The binder covered a surface built mostly from β-strands, with flanking loops and a bit of helix, on a putative type VI secretion system (T6SS) immunity periplasmic lipoprotein from Serratia. The binder was a nanobody (VHH) of 113 residues, and the target sequence may represent just one domain of its protein.

Target sequence: MKRIFPLAFPFLLAGCPSIGDRIPVDYPATANLRGGKVCITVQPQGDEKLAGISIYRLDEAQSRTFKFFDPLRDVAPNQCVPDEGYVFTPGQQYHFSVKLVSQKKEQAGEFPSAREFVAEFAVQQEGNQLRLEALRTPR

Starting nanobody: DVQLQASGGGSVQAGGSLRLSCVASQNIYSFFWMGWYRQVPGSQRERVALIMDDNTDYAGSVEGRFTISRDNAKNSIYLQMNNLKPEDSAVYYCRALGSGSYWGQGTQVTVSS

The two are predicted to dock like this:
């Protein structure tokens, strides 16, 4: 059973700059527990800085929490992305999006100059502790 | 290859109003956020207002006087500027952030005392 090619046709169209297509690519963010709280980490490259976050419950996608970071904020691979005090409710599932921007690429007119990192995860209460379960996995 | 076209600038007396428009060449649902910036000669562009879905953010100097809004069906955002002051005189730029950062052409706003 190895059907294994999830379907590739749309991906073959992405990445041709002369056509003007946009690749709807996002990168995995990692959801962890740190000090008993949800901690999302990402992998910045070059001069990328944090430009914004978006958080929503999967069952309430129209009710999103956003935060803009202007000026842009530093971000490191082992640092929790700020969630601005967002309250994660046990028993719920979340989409956490992190937007990083390269000012160097932006000023040079390079495309893409921004990347989105996404974690989708479930929050469970087990006794007095939280537990996270990733809902997105590559493949 | 996203194009943003800003318009609606002009000259007004202090206390007057203007409405800026910015039309995108694509569906604006695909952007993370859009907004308005302004620049006077010799200064860097400064944020005026940002919009993402139902959330807005304003610079303190314009809060209460300016209102950003969007119309998804027209792929547009707007900036309603009321009670204009000479200090609001600048070139106004719209911006969209998606897979890249896109800027429109500037539109001049001039407020006479």

Every structure and binding effect described here was computed, and none was measured. Residues are numbered sequentially along each chain, so nanobody positions do not follow a standard antibody scheme. All replacements were in the binder. Each candidate was built on and compared with the best design up to that point, called the reference. At the outset this was the starting nanobody, which could not be placed on the target with confidence.

F32M was predicted to weaken binding to the target. It exchanged a rigid aromatic ring in CDR1 for a flexible, sulfur-containing chain that was still hydrophobic. Neither version had a trustworthy position on the target, so the decline could not be traced to any contact. The starting design remained the reference.

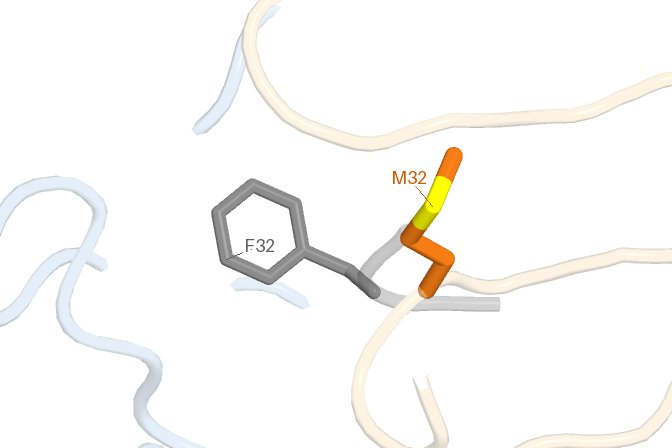
F32M, with the old binder laid onto the new pose and no target residue near enough to draw; close-ups show the old side chain in gray, the new one in orange and target residues in blue. Here and below, any dashes link polar atoms that lie close in one sampled model; a bond that most other predictions lack is treated as absent in the text.

The binder with L50K was expected to bind less avidly than the reference. A compact hydrophobic residue in CDR2 became a long, positively charged one. Lysine is costly to shield from water unless it finds a polar partner, but with both placements uncertain, that was only a possible explanation. Leucine stayed.

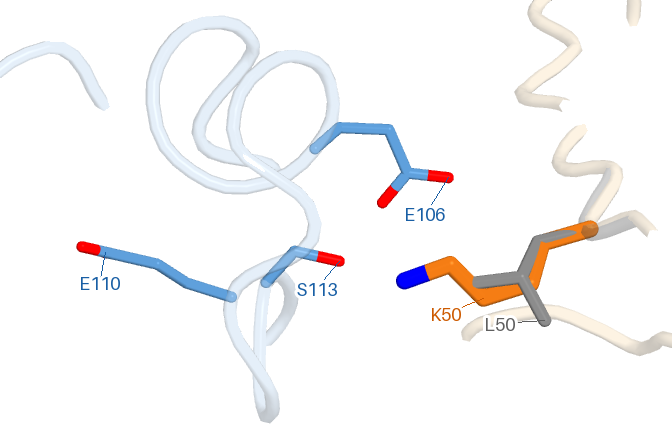
L50K with target E106, E110 and S113, the old binder laid onto the new pose.

Our model suggested that D57Y+G98R made little difference to recognition of the target. The pair replaced an acid in CDR2 with an aromatic ring and a flexible CDR3 glycine with a large cation. The binding mode stayed unresolved, and there was no telling whether both replacements were neutral or one offset the other. Neither was kept.

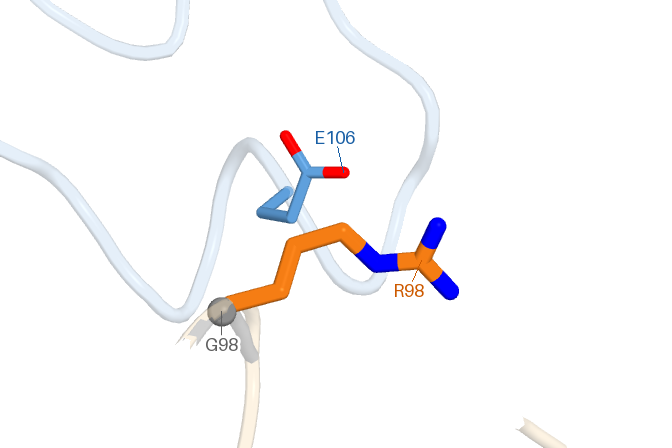
G98R with target E106, the old binder laid onto the new pose.

With F32K, the modelled complex seemed more loosely bound. Like methionine, lysine traded the CDR1 ring for a flexible chain, this time with a charge at its tip. The two results hinted that the position disliked long, mobile side chains, although there was still no dependable interface to check this against. The candidate was dropped.

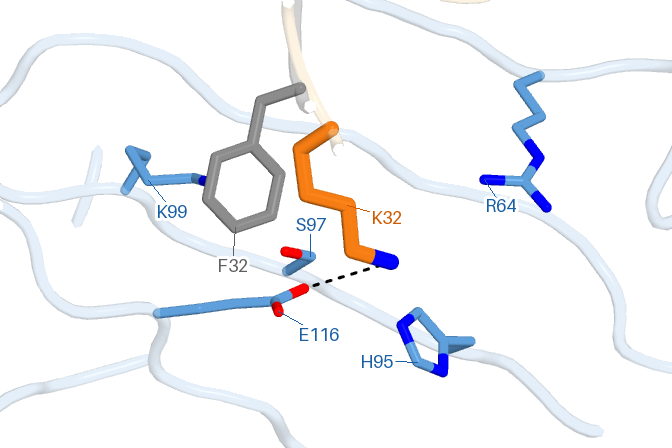
F32K with target R64, H95, S97, K99 and E116.

When we introduced F32I, what we saw in the prediction was essentially steady binding. Isoleucine is hydrophobic and branched near the backbone, which makes it less mobile than methionine or lysine. Its result suggested that a fairly stiff nonpolar group could stand in for the ring, but the docking remained uncertain and nothing was gained. Binder F32 was retained.

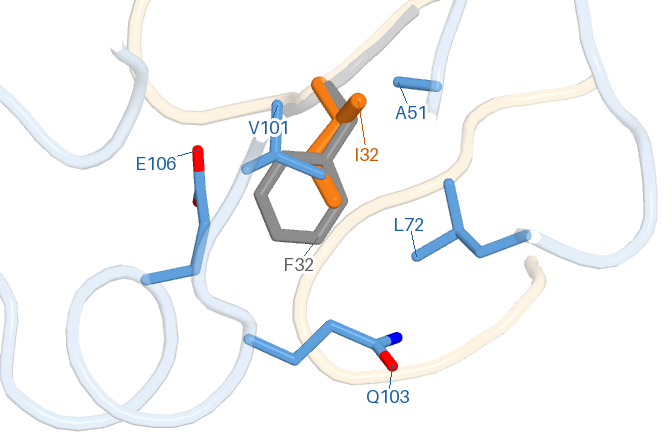
F32I with target A51, L72, V101, Q103 and E106, the old binder laid onto the new pose.

When D53S+Y102L was put into the binder, predicted affinity for the target fell. This candidate removed a negative charge from CDR2 and an aromatic ring from CDR3. No reliable contacts were available before or after, and either replacement could have been responsible. Both were discarded.

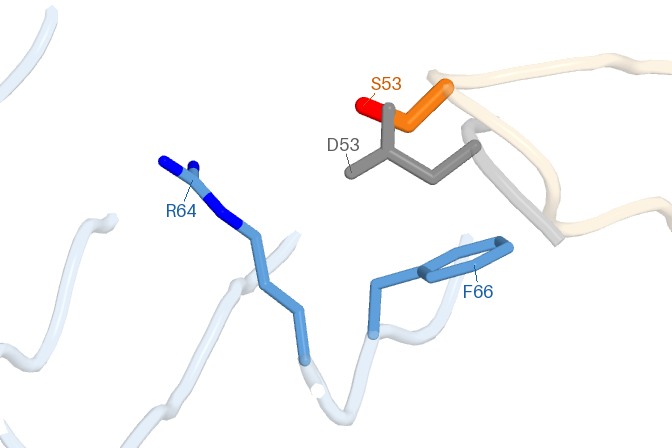
D53S with target R64 and F66.

S101V was predicted to strengthen binding to the target, and with it the nanobody took up a credible position. The new CDR3 valine rested against the target's own V101 and against target E106, while its backbone formed a hydrogen bond with target S113.

Valine probably suited this spot because its methyl groups could cover the target's valine and the nonpolar stem of the glutamate, which a serine would do poorly. Its preference for an extended backbone may also have helped present the hydrogen bond. This candidate became the reference.

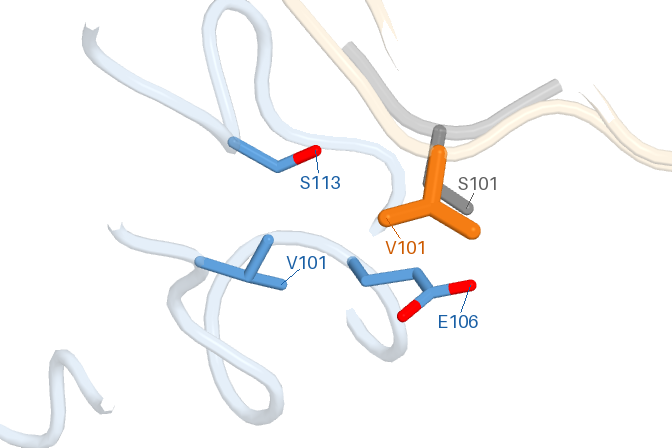
S101V with target V101, E106 and S113.

The binder with F32Y+V101D was expected to bind about as avidly as the reference, though in a different pose. Binder F32 had leaned on target K99, whereas Y32 lay against target V101 and E106 and hydrogen-bonded to the backbone of target S102. Binder D101 made no lasting contact, giving up everything the valine had done.

In effect, the tyrosine occupied the patch that the valine had vacated. That rearrangement may have compensated for the loss, so the tie was no evidence that aspartate could do the valine's job. The reference was unchanged.

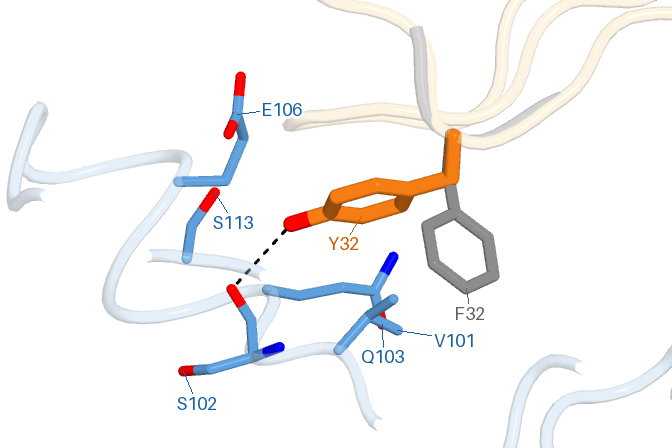
F32Y with target V101, S102, Q103, E106 and S113, the old binder laid onto the new pose.

Our model suggested that L50R hindered recognition of the target. In the reference, binder L50 sat against the ring of target F68, and with arginine the complex could no longer be placed reliably. Both positively charged residues tried here had now fared worse than leucine. The likely lesson was that this aromatic part of the target preferred a compact nonpolar neighbour, and L50 was kept.

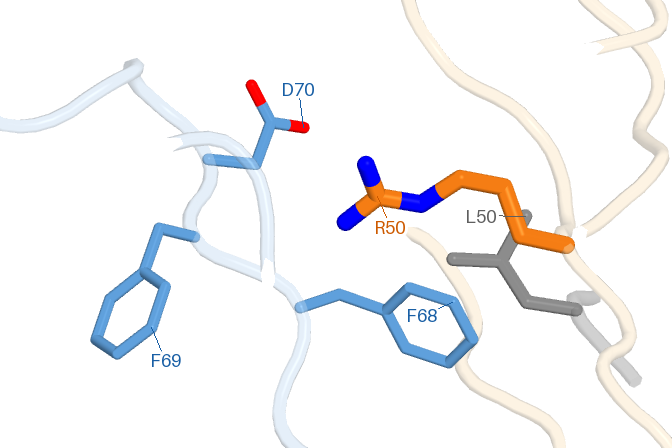
L50R with target F68, F69 and D70.

With N55I, the modelled complex seemed just about as tightly bound. Binder N55, in CDR2, had hydrogen-bonded to the backbone of target R64 and touched target F66. Isoleucine gave up both interactions and lay against R64 instead. Either the hydrogen bond was worth little or the new nonpolar contact made up for it. The replacement was not carried forward.

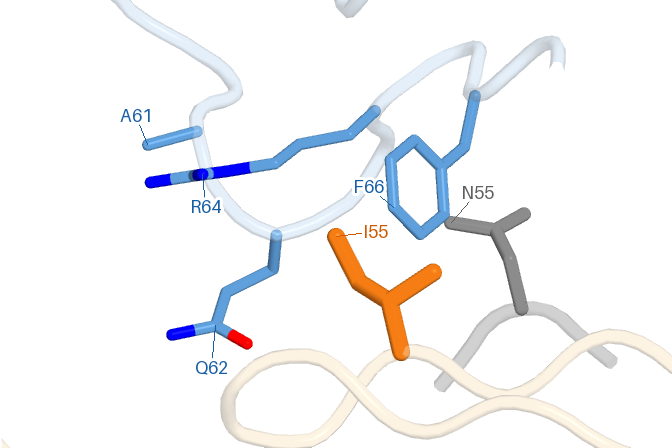
N55I with target A61, Q62, R64 and F66.

When we introduced N27Y, the computed binding held roughly level. Neither the asparagine nor the tyrosine at this CDR1 position kept up a contact with the target. A larger side chain usually adds little when it has nothing to settle against, which fitted this result. The reference kept its asparagine.

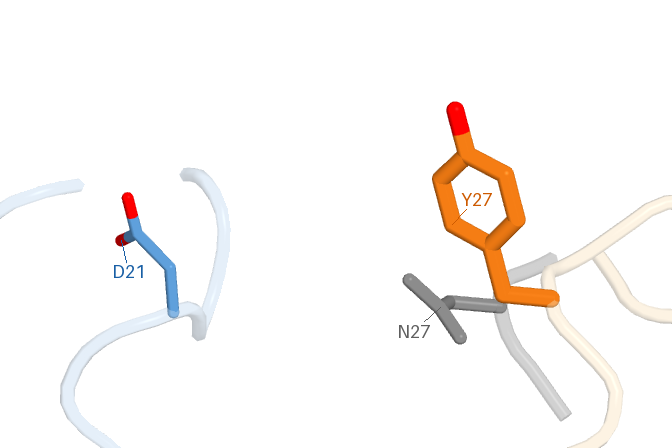
N27Y with target D21.

When Y102F was put into the binder, predicted affinity for the target stayed about the same. The CDR3 tyrosine had only grazed target F111, and phenylalanine made fuller contact with that ring. The hydroxyl therefore appeared dispensable, but the closer aromatic contact brought no clear benefit. Binder Y102 remained.

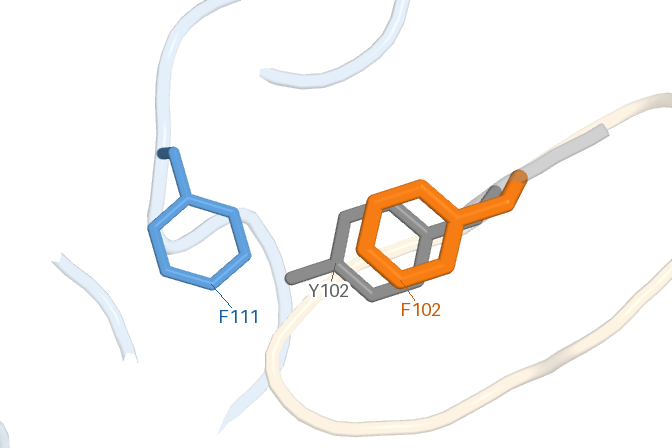
Y102F with target F111.

F32E was predicted to weaken binding to the target. Binder F32 had rested on target K99, and the glutamate version lost its well-defined binding mode. An acid beside a lysine might look attractive, but the ring was probably covering the lysine's hydrocarbon stem, a job for which glutamate is poorly equipped. This agreed with the earlier pattern, in which flexible chains did worse here whatever their charge, while stiffer isoleucine was tolerated. Phenylalanine stayed.

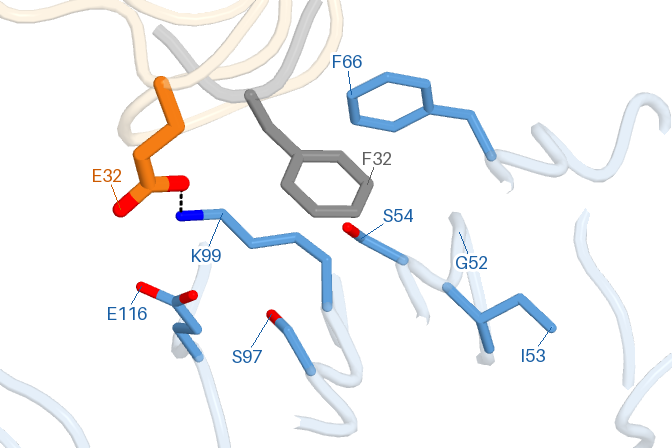
F32E with target G52, I53, S54, F66, S97, K99 and E116.

The binder with N55T+G100N was expected to bind more avidly than the reference. In CDR2, threonine gave up the asparagine's hydrogen bond to the target R64 backbone and made only light contact with target F66 and F68. In CDR3, binder G100 had merely brushed target S113 and A114. N100 lay against target F111 and hydrogen-bonded to both the backbone and the side chain of target S113.

An amide can both donate and accept hydrogen bonds, so asparagine was a plausible match for this exposed loop. The contacts made N100 the more tempting explanation, but neither replacement was tested alone, and the gain belonged to the pair. Both entered the new reference.

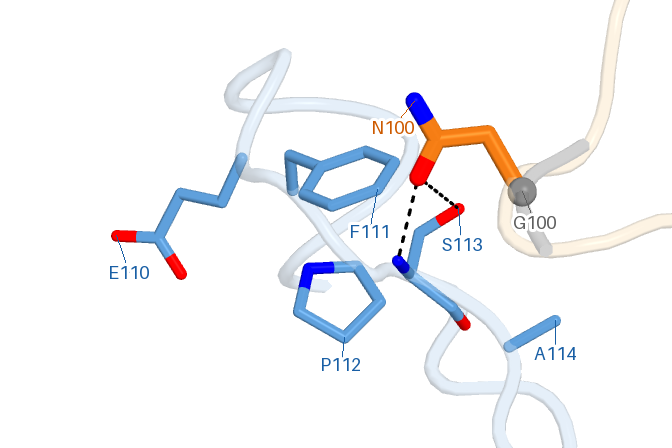
G100N with target E110, F111, P112, S113 and A114, the old binder laid onto the new pose.

Our model suggested that S99D had no real effect on recognition of the target. Serine and aspartate at this CDR3 position both touched target F111 and formed backbone-to-backbone hydrogen bonds with target S113 and A114. Main-chain bonds can survive a change of side chain, which probably explained why the added charge mattered so little. Binder S99 was kept.

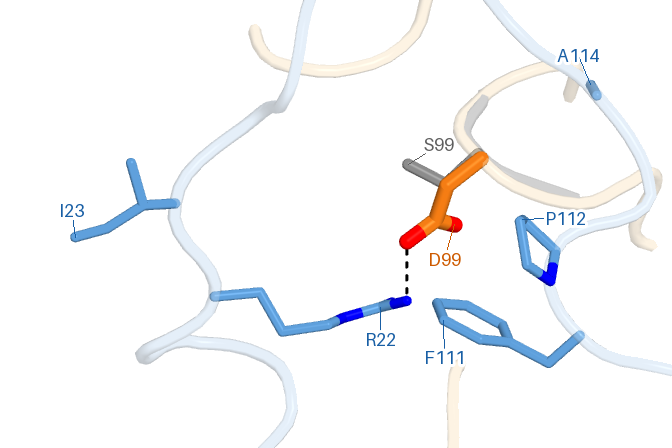
S99D with target R22, I23, F111, P112 and A114.

With L97P, the modelled complex seemed far more loosely bound. Binder L97, in CDR3, had nestled against target K99 and V101, and the proline version had no convincing placement at all. Proline shortens the hydrophobic side chain, removes a backbone hydrogen-bond donor and restricts the chain's shape. It may thus have both removed a contact and distorted the stretch of CDR3 that bonded to the target's backbone. The candidate was rejected.

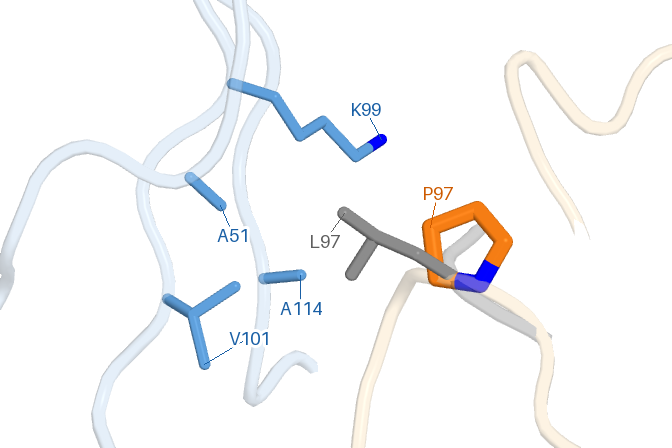
L97P with target A51, K99, V101 and A114, the variant laid onto the earlier design's pose.

When we introduced M52A, what we saw in the prediction was much tighter binding. Methionine and alanine at this CDR2 position both contacted target F66 and F68, so the list of partners did not explain the gain. One possibility was that methionine crowded the rings, whereas a single methyl group let CDR2 sit comfortably against them without immobilizing a long side chain. This candidate became the reference.

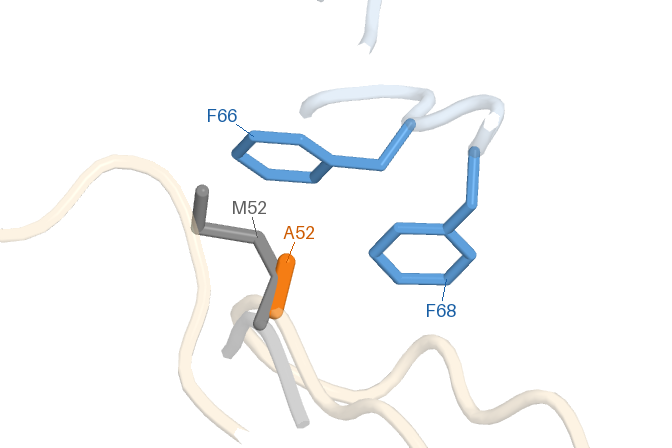
M52A with target F66 and F68.

When S99D was put into this updated binder, predicted affinity again held about steady. Aspartate preserved the contact with target F111 and the main-chain hydrogen bond to target A114, and it added one to target S113 that the serine lacked in this reference. Elsewhere, binder F32 lost its contact with target E116. These differences may have balanced out, and the replacement was not adopted.

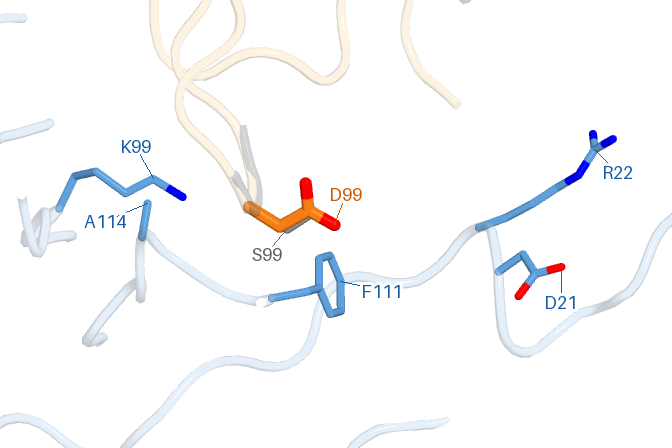
S99D with target D21, R22, K99, F111 and A114.

The best design overall was the one carrying M52A+N55T+G100N+S101V. It was predicted to bind far better than the starting nanobody, and its interface was modelled with confidence.

Final nanobody: DVQLQASGGGSVQAGGSLRLSCVASQNIYSFFWMGWYRQVPGSQRERVALIADDTTDYAGSVEGRFTISRDNAKNSIYLQMNNLKPEDSAVYYCRALGSNVYWGQGTQVTVSS

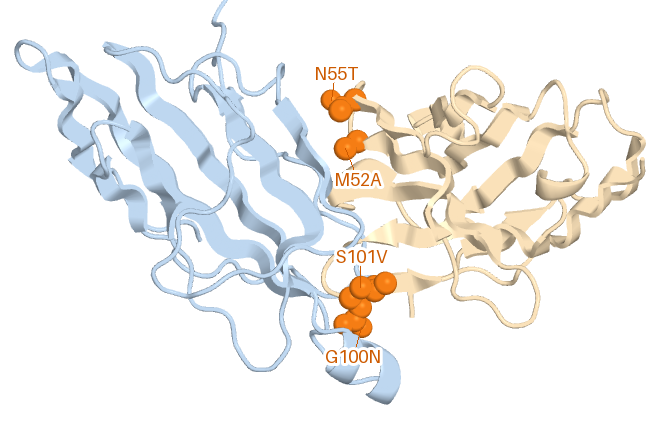
The whole final complex, with the target in pale blue, the binder in pale orange and the side chains that differ from the start as orange spheres.

Taken together, the predictions favored a binder that covered the target's exposed nonpolar side chains and hydrogen-bonded along the backbone at target S113 and A114. In CDR3, that meant hydrophobic L97 against target K99 and V101, and a small branched valine at binder position 101 against target V101 and E106. Between them, position 99 worked through its main chain and accepted serine or aspartate, while N100, gained together with T55, supplied an amide for target S113.

Around target F66 and F68, the predictions favored modest side chains: leucine at binder position 50 and, most clearly, alanine in place of methionine at 52. Position 32 suited a stiff hydrophobic group, with the final phenylalanine spanning target G52, I53, S54, F66, K99 and E116. Polar contacts completed the modelled interface, including salt bridges from binder D53 to target R64 and binder R95 to target E106, and hydrogen bonds from framework Y37 to target D70 and framework W103 to target E106, though none was tested in isolation. The predictions disfavored flexible or charged chains at binder position 32, positive charges at 50 and, above all, proline at 97.